# Substitutions in a minibinder against a Flavobacterium GLPGLI family protein

The target was a GLPGLI family protein from Flavobacterium.

Target sequence: MRKILLLMIMVSNFVFSQNKDYYTLEKKGNKYPKIVRYVFLNNGDKIIQDRNIIFFNIKNQRFKYIKNYHKTDTCSFSSLKKIKIITIDQLIKDEYKEHLKRTKENNLKIPAPLNHYNSKVFIIEKVSSEKIIKYEVEWIYSID

Starting binder: MRPTLEELIRRARELGSEEARQLIAYMRQVKRAGYLDQSPELQRFFLEMFAEQIERLAEEARAR

The predicted pose of the binder on its target:
């Protein structure tokens, strides 16, 4: 009789845990470190909303820089030889693959939302033949 | 001719399995993020991947 009661309690807890798998991943937050990724602005748009906010639009993706919250680094163009710069399409593929990997590793029945949180993105702006600016940015998930 | 995302969602829904429902959730997230409108290559990447997974799930259902 006592063993049957303990089994029923364990089964009930297991069922409730499965129903919360999606939210458990969100509450765990930054379980995985962000992967640093560099993307050239190139033909994208730089939109200054006010003195403190810059939006970068590259194809259908949007990135936000906030002065005094996000970091910038002004350096020589030659410094790019030491970093891997990827395309916007490759950024999307890499983020999606990492999202699937982490979803599978956590045994989630429903995928965590695509909120771009596996990537730490820097946008690179060429300001002259010799100088670039690297902007730490927030990669915005929803454009709606 | 490659099927549209909406056609793939309908095919997955007809399978009725939990794996098919998970795949539908992925397909909807990809649409919401605008990934299918980035480039023809990226659109092909996602649509082909989803179509392959739907075919695999359909074959598994028939083998039961």
């Amino acid at each position: 009789m006592r063993k049957i009661l303990l089994l029923m309690i364990m089964v009930s807890n297991f069922v409730f845990s499965q129903n919360k798998d999606y939210y458990t991943l969100e509450k765990k937050g930054n379980k995985y470190p962000k992967i640093v990724r560099y993307v050239f602005l190139n033909n994208g748009d730089k939109i200054i909303q006010d003195r403190n906010i810059i939006f970068f639009n590259i194809k259908n993706q949007r990135f936000k820089y906030i002065k005094n919250y996000h970091k910038t680094d002004t350096c020589s163009f030659s410094s790019l030889k030491k970093i891997k710069i990827i395309t916007i399409d490759q950024l999307i593929k890499d983020e999606y693959k990492e999202h699937l990997k982490r979803t599978k590793e956590n045994n989630l029945k429903i995928p965590a939302p695509l909120n771009h949180y596996n990537s730490k993105v820097f946008i690179i702006e060429k300001v002259s033949s010799e100088k670039i600016i690297k902007y730490e940015v927030e990669w915005i998930y929803s454009i709606d | 001719m490659r099927p549209t995302l909406e056609e793939l969602i309908r095919r997955a829904r007809e399978l009725g399995s939990e794996e098919a429902r998970q795949l539908i959730a992925y397909m909807r997230q990809v649409k919401r993020a605008g990934y299918l409108d980035q480039s023809p290559e990226l659109q092909r990447f996602f649509l082909e991947m989803f179509a392959e997974q739907i075919e695999r799930l359909a074959e598994e259902a028939r083998a039961r």

All structures and outcomes here were computed predictions, and none was measured in a lab.

## F to H at position 45

Binder F45, in helix 3, lay against target K93 and K97. With histidine there, the candidate ranked lower and was dropped. It could not be placed reliably, but the smaller, more polar ring probably suited the lysines' hydrocarbon stems less well.

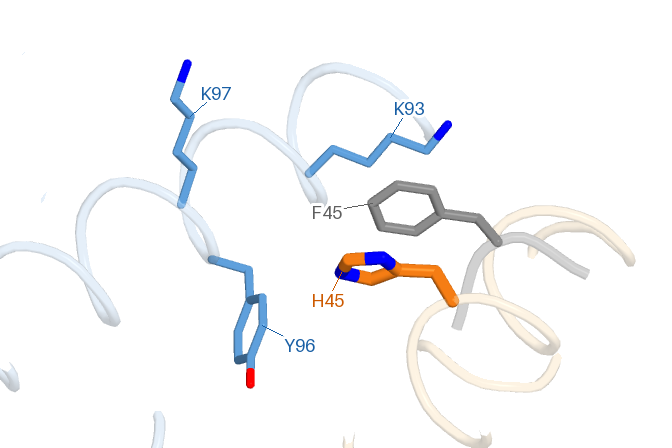
F to H at position 45 with target K93, Y96 and K97 (old side chain gray, new one orange, target residues blue). Each close-up shows one of several predicted models, with close polar atoms joined by dashes; the description keeps to bonds found in a majority of the models.

## S to R at position 39

In the binder loop between helices 2 and 3, S39 hydrogen-bonded to target D89. Predicted binding was far weaker with arginine, so serine stayed. No dependable pose emerged. Although its charge complements aspartate, arginine may have been too long to replace a close hydroxyl bond.

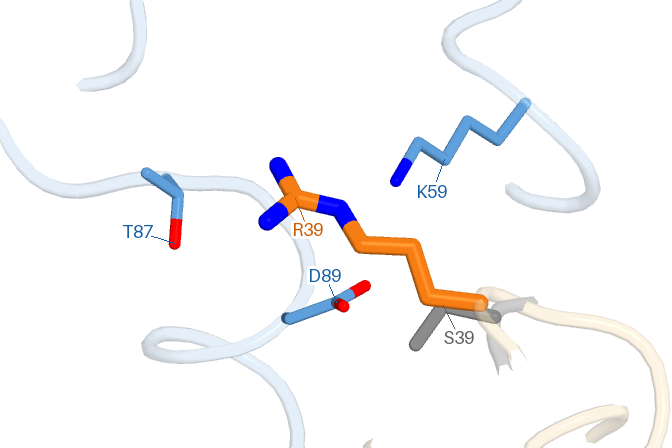
S to R at position 39, overlaid on the parent's pose, with target K59, T87 and D89.

## Q to F at position 29 and L to R at position 42

Binder Q29 in helix 2 touched target P113 and L114, while L42 in helix 3 met target I92 and K93. The pair was predicted to be strongly deleterious and was discarded. The docking was uncertain. A positive charge beside isoleucine and lysine was a plausible cause, but neither substitution was tested alone.

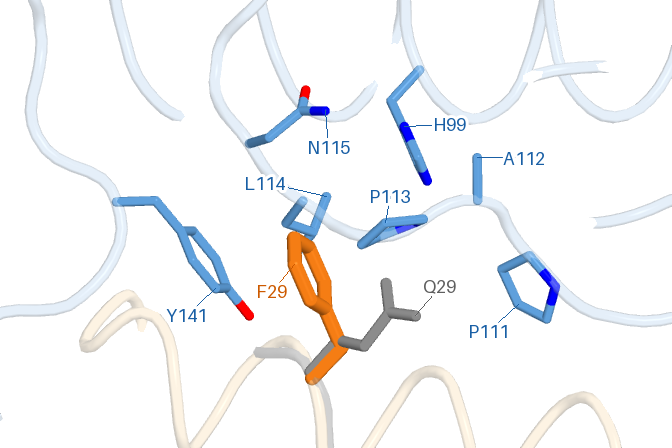
Q to F at position 29, overlaid on the parent's pose, with target P113, L114 and Y141.

## Y to G at position 26

Binder Y26, in helix 2, rested on target P111. Glycine was predicted to be neutral, and the parent was retained. G26 only grazed target Y96, and binder E41 came near the like-charged target D89. The tyrosine ring apparently contributed little.

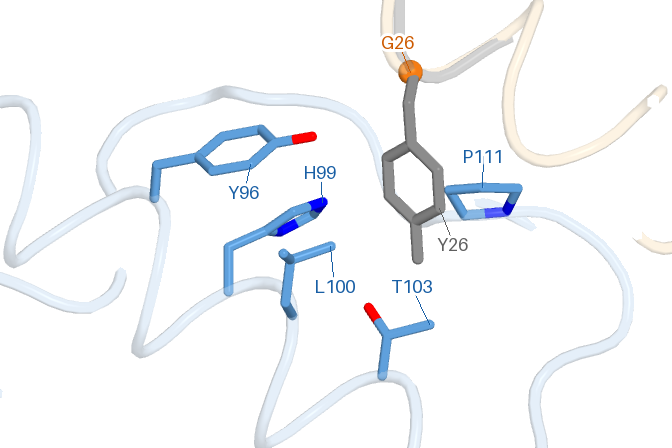
Y to G at position 26 with target Y96 and P111.

## M to H at position 49

In helix 3, binder M49 leaned on target Y96. The histidine candidate ranked higher and became the parent. H49 kept that packing and added a hydrogen bond to Y96, suggesting that a polar ring suited the tyrosine. Elsewhere, binder Q22 reached target P111, and binder E41 formed a salt bridge with target K93 while approaching D89.

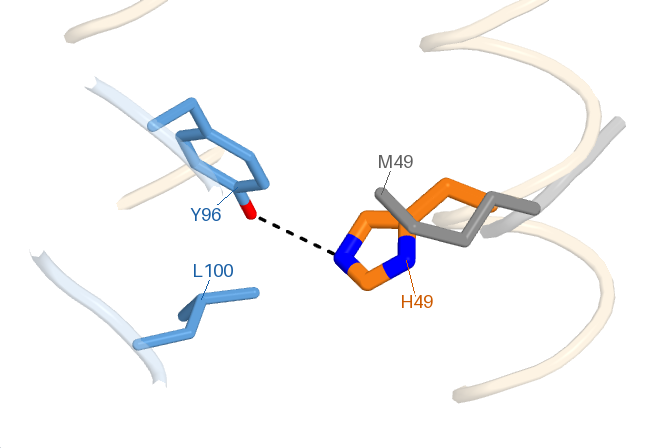
M to H at position 49 with target Y96 and L100.

## Y to D at position 26 and F to N at position 46

In this parent, Y26 contacted target H99, L100 and P111, and F46 in helix 3 covered target I92 and Y96. The candidate ranked far lower and was set aside. It had no trustworthy pose. Since position 26 had tolerated glycine, losing the hydrophobic F46 seemed the likelier cause, though the new charge could also have mattered.

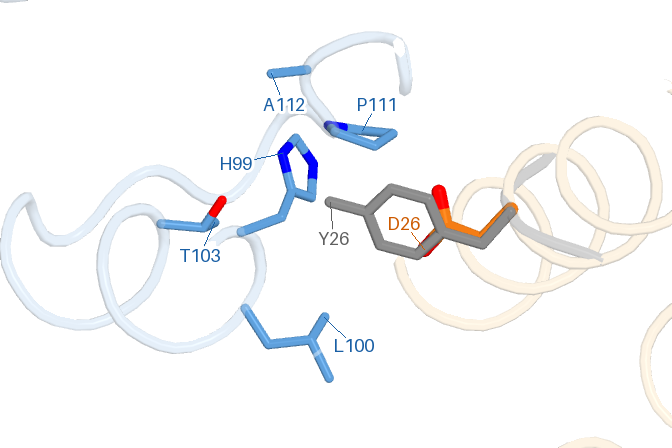
Y to D at position 26, overlaid on the parent's pose, with target H99, L100 and P111.

## Q to N at position 29

Binder Q29 touched target P113 and L114 and hydrogen-bonded to the L114 backbone. Shortening it weakened predicted binding, so glutamine stayed. N29 kept P113 and bonded to target Y141 but lost L114, perhaps for lack of reach. Other contacts shifted too: binder F45 left target K97, and binder E19 paired with target K109.

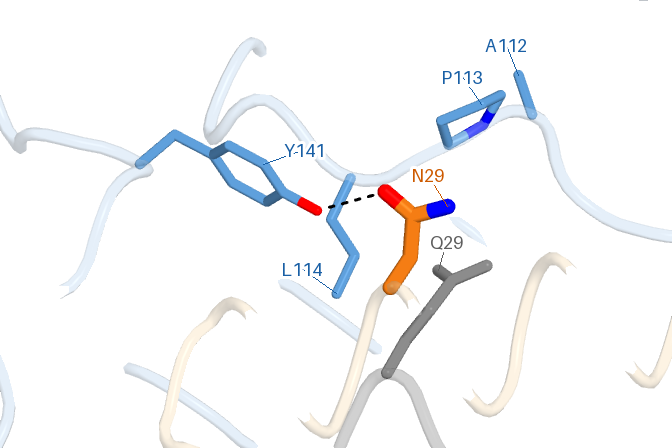
Q to N at position 29 with target P113, L114 and Y141.

## G to P at position 34 and F to K at position 46

Binder loop residue G34 brushed target N60, and F46 sat against target I92 and Y96. Predicted binding was much weaker, and neither substitution was kept. The complex could not be modelled with confidence. Proline may have strained the loop, lysine may have put a charge on a hydrophobic patch, or both.

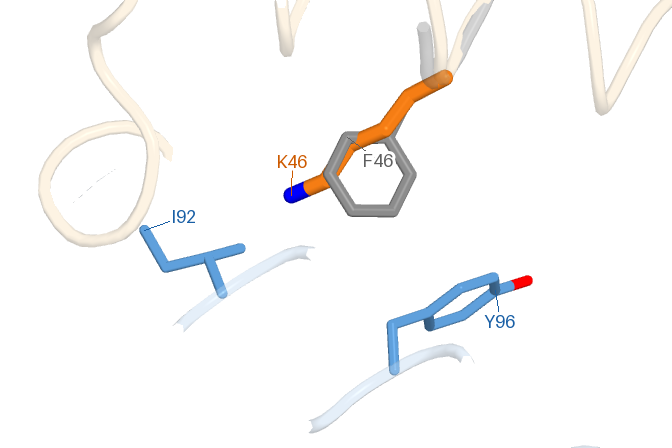
F to K at position 46, overlaid on the parent's pose, with target I92 and Y96.

## E to D at position 19

Binder E19, in helix 2, had no consistent partner on the target. Aspartate was predicted to be deleterious and was not adopted. D19 formed a salt bridge with target K109, but among other shifts, binder Q22 and Q29 lost their packing against target P111 and L114, respectively. Those losses may have outweighed the new ion pair.

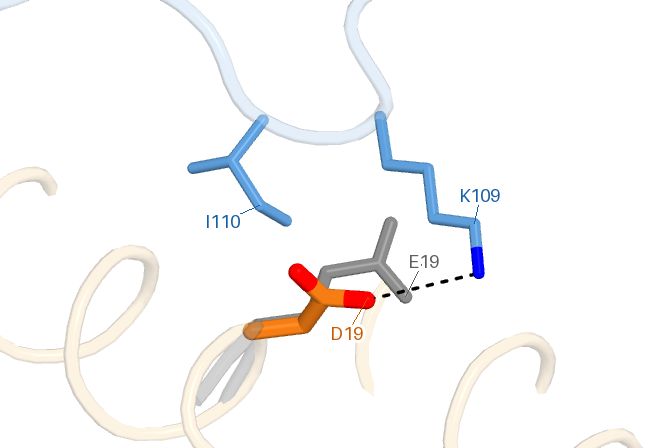
E to D at position 19 with target K109 and I110, the parent overlaid on the new pose.

## D to G at position 37

Binder loop residue D37 hydrogen-bonded through its backbone to target N60. Glycine strengthened predicted binding and was carried forward. The bond survived, binder G34 added another to N60, and binder Q38 bonded to target Q61 and the I58 backbone. Glycine's backbone freedom probably let the loop settle more closely.

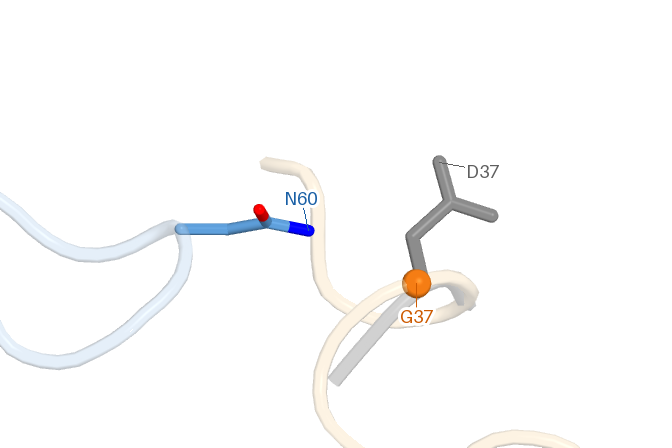
D to G at position 37 with target N60.

## S to R at position 39 and F to Q at position 50

Binder S39 bonded to target D89, while F50 in helix 3 only skimmed target Y96. This candidate ranked far below the parent and was dropped. Its placement was unreliable. Arginine at 39 had been very damaging alone and could explain the result, leaving the effect of Q50 unknown.

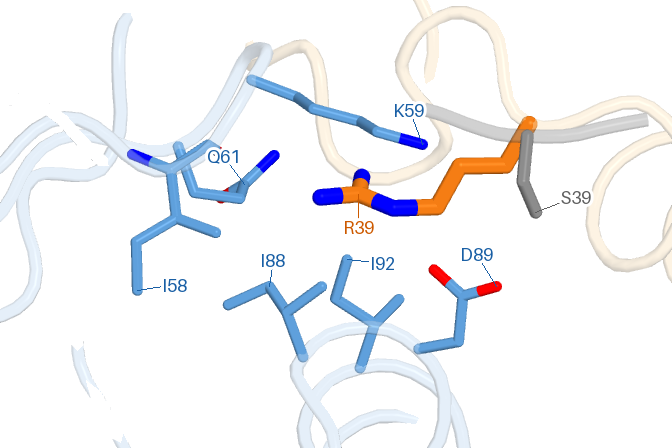
S to R at position 39, overlaid on the parent's pose, with target K59, D89 and I92.

## Y to H at position 26

Binder Y26 lay against target H99, L100 and P111. Predicted binding was about the same with histidine, and the parent stood. H26 hydrogen-bonded to target Y96 and contacted Y96, P111 and L114. Meanwhile, binder Q38 traded its bonds to target I58 and Q61 for one to N60, possibly cancelling any gain.

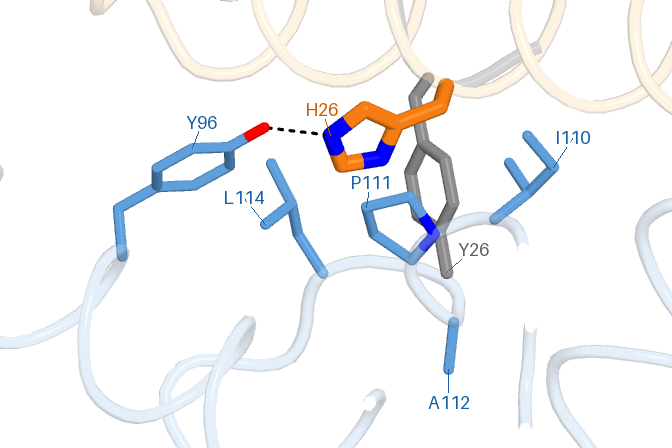
Y to H at position 26 with target Y96, P111 and L114, the parent overlaid on the new pose.

## A to R at position 33

At the end of helix 2, binder A33 touched target Y141 and bonded through its backbone to target Q61. Arginine ranked lower, so alanine remained. R33 kept both contacts and reached target Y117 and the backbones of L114 and H116. However, binder Y35 and Q38 lost their respective bonds to target H116 and I58, suggesting that the long side chain disturbed the loop.

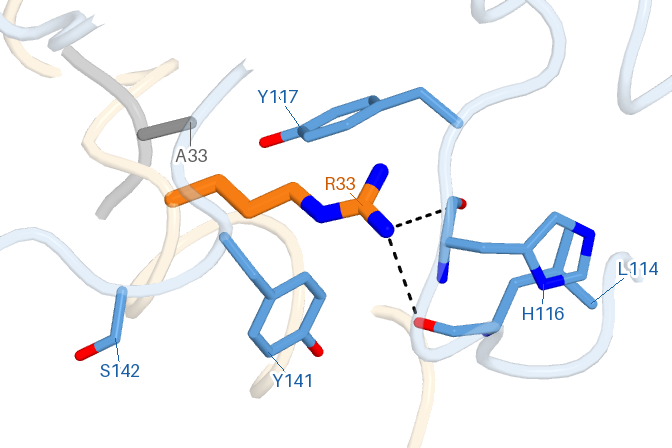
A to R at position 33 with target L114, H116, Y117 and Y141.

## Y to H at position 26 and Y to H at position 35

Binder Y26 contacted target H99, L100 and P111. In the binder loop, Y35 touched target Q61, I92 and L114 and hydrogen-bonded to H116. The pair was predicted to be beneficial, and both entered the parent.

H26 again bonded to target Y96, while H35 nestled against target I92 and Y117 and hydrogen-bonded to the latter. Because H26 alone had been neutral in the same parent, the gain appeared to need H35, by itself or together with H26. Its smaller ring may have fitted better beside Y117.

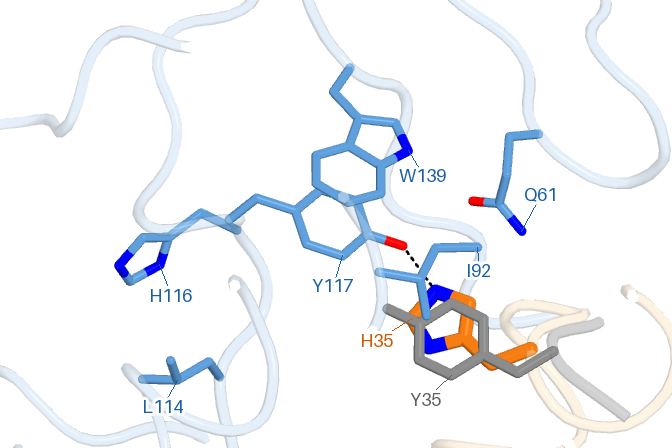
Y to H at position 35 with target I92, H116 and Y117.

## F to L at position 50

Binder F50 made only glancing contact with target Y96. Predicted binding was weaker with leucine, which was not kept. L50 was just as marginal, and binder H35 and H49 lost their hydrogen bonds to target Y117 and Y96, respectively. An aromatic ring here may have supported the interface indirectly.

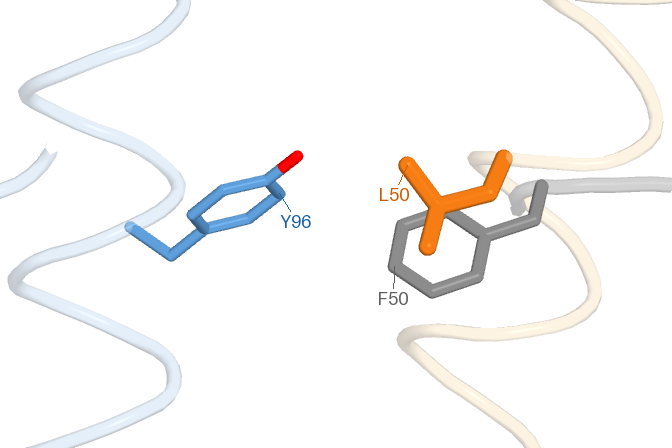
F to L at position 50 with target Y96.

## L to F at position 23 and F to W at position 50

Binder L23 in helix 2 rested on target I110, and F50 grazed target Y96. The candidate ranked about level with the parent, which was retained. F23 still met I110, and W50 gained a hydrogen bond to Y96 as binder H49 lost its own. The exchange may have balanced out, though the two substitutions were not separated.

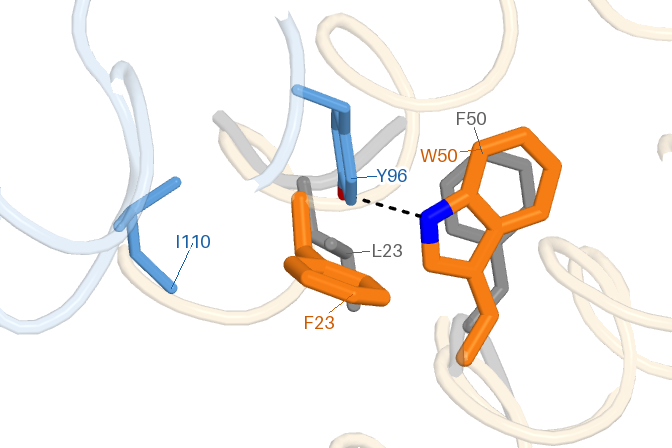
L to F at position 23 and F to W at position 50 with target Y96 and I110.

## F to W at position 46

Binder F46 spanned target I92 and Y96. Tryptophan was predicted to be highly deleterious and was rejected. W46 kept only Y96, and neighboring binder F45 lost target K93 and K97. The larger ring probably kept helix 3 from seating against the target helix.

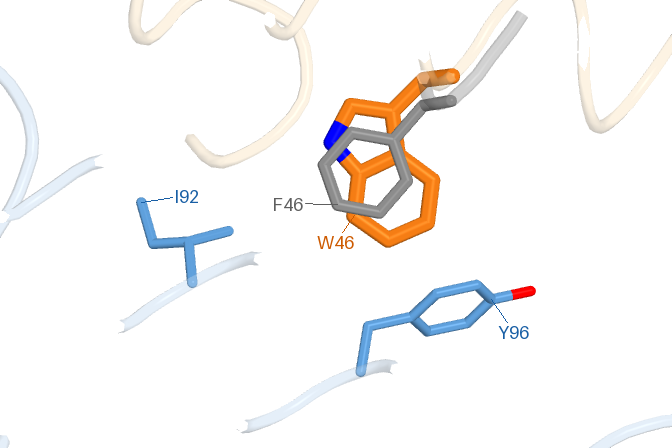
F to W at position 46 with target I92 and Y96.

## F to E at position 45

Binder F45 lay across target K93, Y96 and K97. With glutamate the candidate ranked lower, so phenylalanine stayed. E45 made a salt bridge with K93 but gave up the packing. As the histidine result had suggested, these lysines seemed more useful as a nonpolar surface than as polar partners.

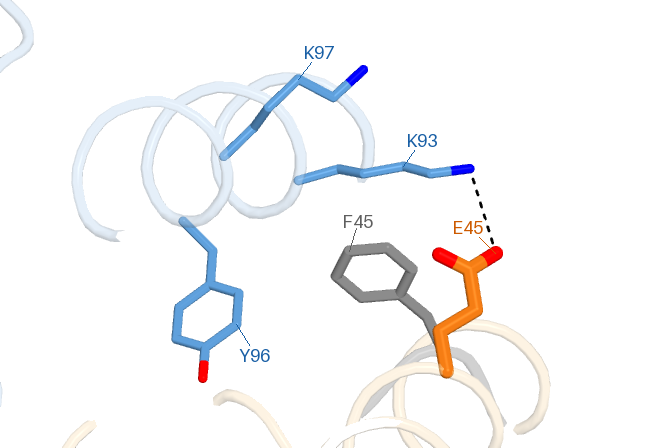
F to E at position 45 with target K93, Y96 and K97.

## The final design and what the predictions favored

The best design carried Y to H at positions 26 and 35, D to G at position 37 and M to H at position 49. It ranked far higher than the starting binder, and its interface was predicted with confidence.

Final binder: MRPTLEELIRRARELGSEEARQLIAHMRQVKRAGHLGQSPELQRFFLEHFAEQIERLAEEARAR

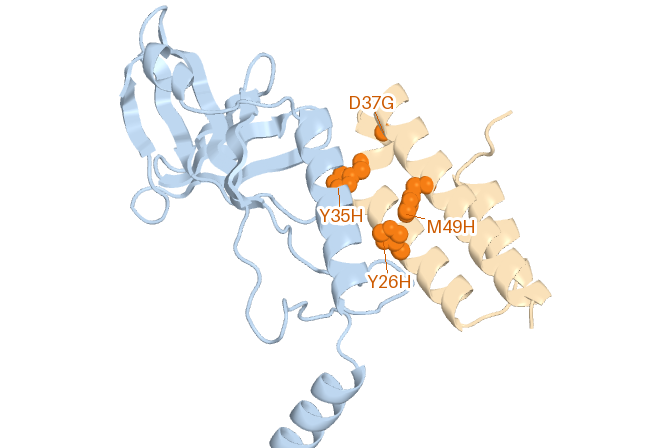
The final complex, with the target pale blue, the binder pale orange and the side chains that differ from the start as orange spheres.

The predictions favored a hydrophobic face on binder helix 3, with L42, F45 and F46 against target I92, K93, Y96 and K97, and a hydrogen-bonding histidine at 49 beside Y96. In the binder loop, they favored histidine at 35 near target Y117, a flexible glycine at 37 and a small serine at 39 for target D89, with Q38 bonding along target I58 to Q61. Binder positions 19, 29 and 33 fared best as glutamate, glutamine and alanine, position 26 tolerated glycine or histidine, and position 50 appeared to prefer an aromatic ring.

They disfavored arginine at binder positions 33 and 39, polar replacements at 45 and extra bulk at 46. Polar or charged residues at 42 and 46 also looked risky, though these were tried only in pairs. New salt bridges or hydrogen bonds generally did not pay when they cost the binder its helix 3 packing or its loop bonds.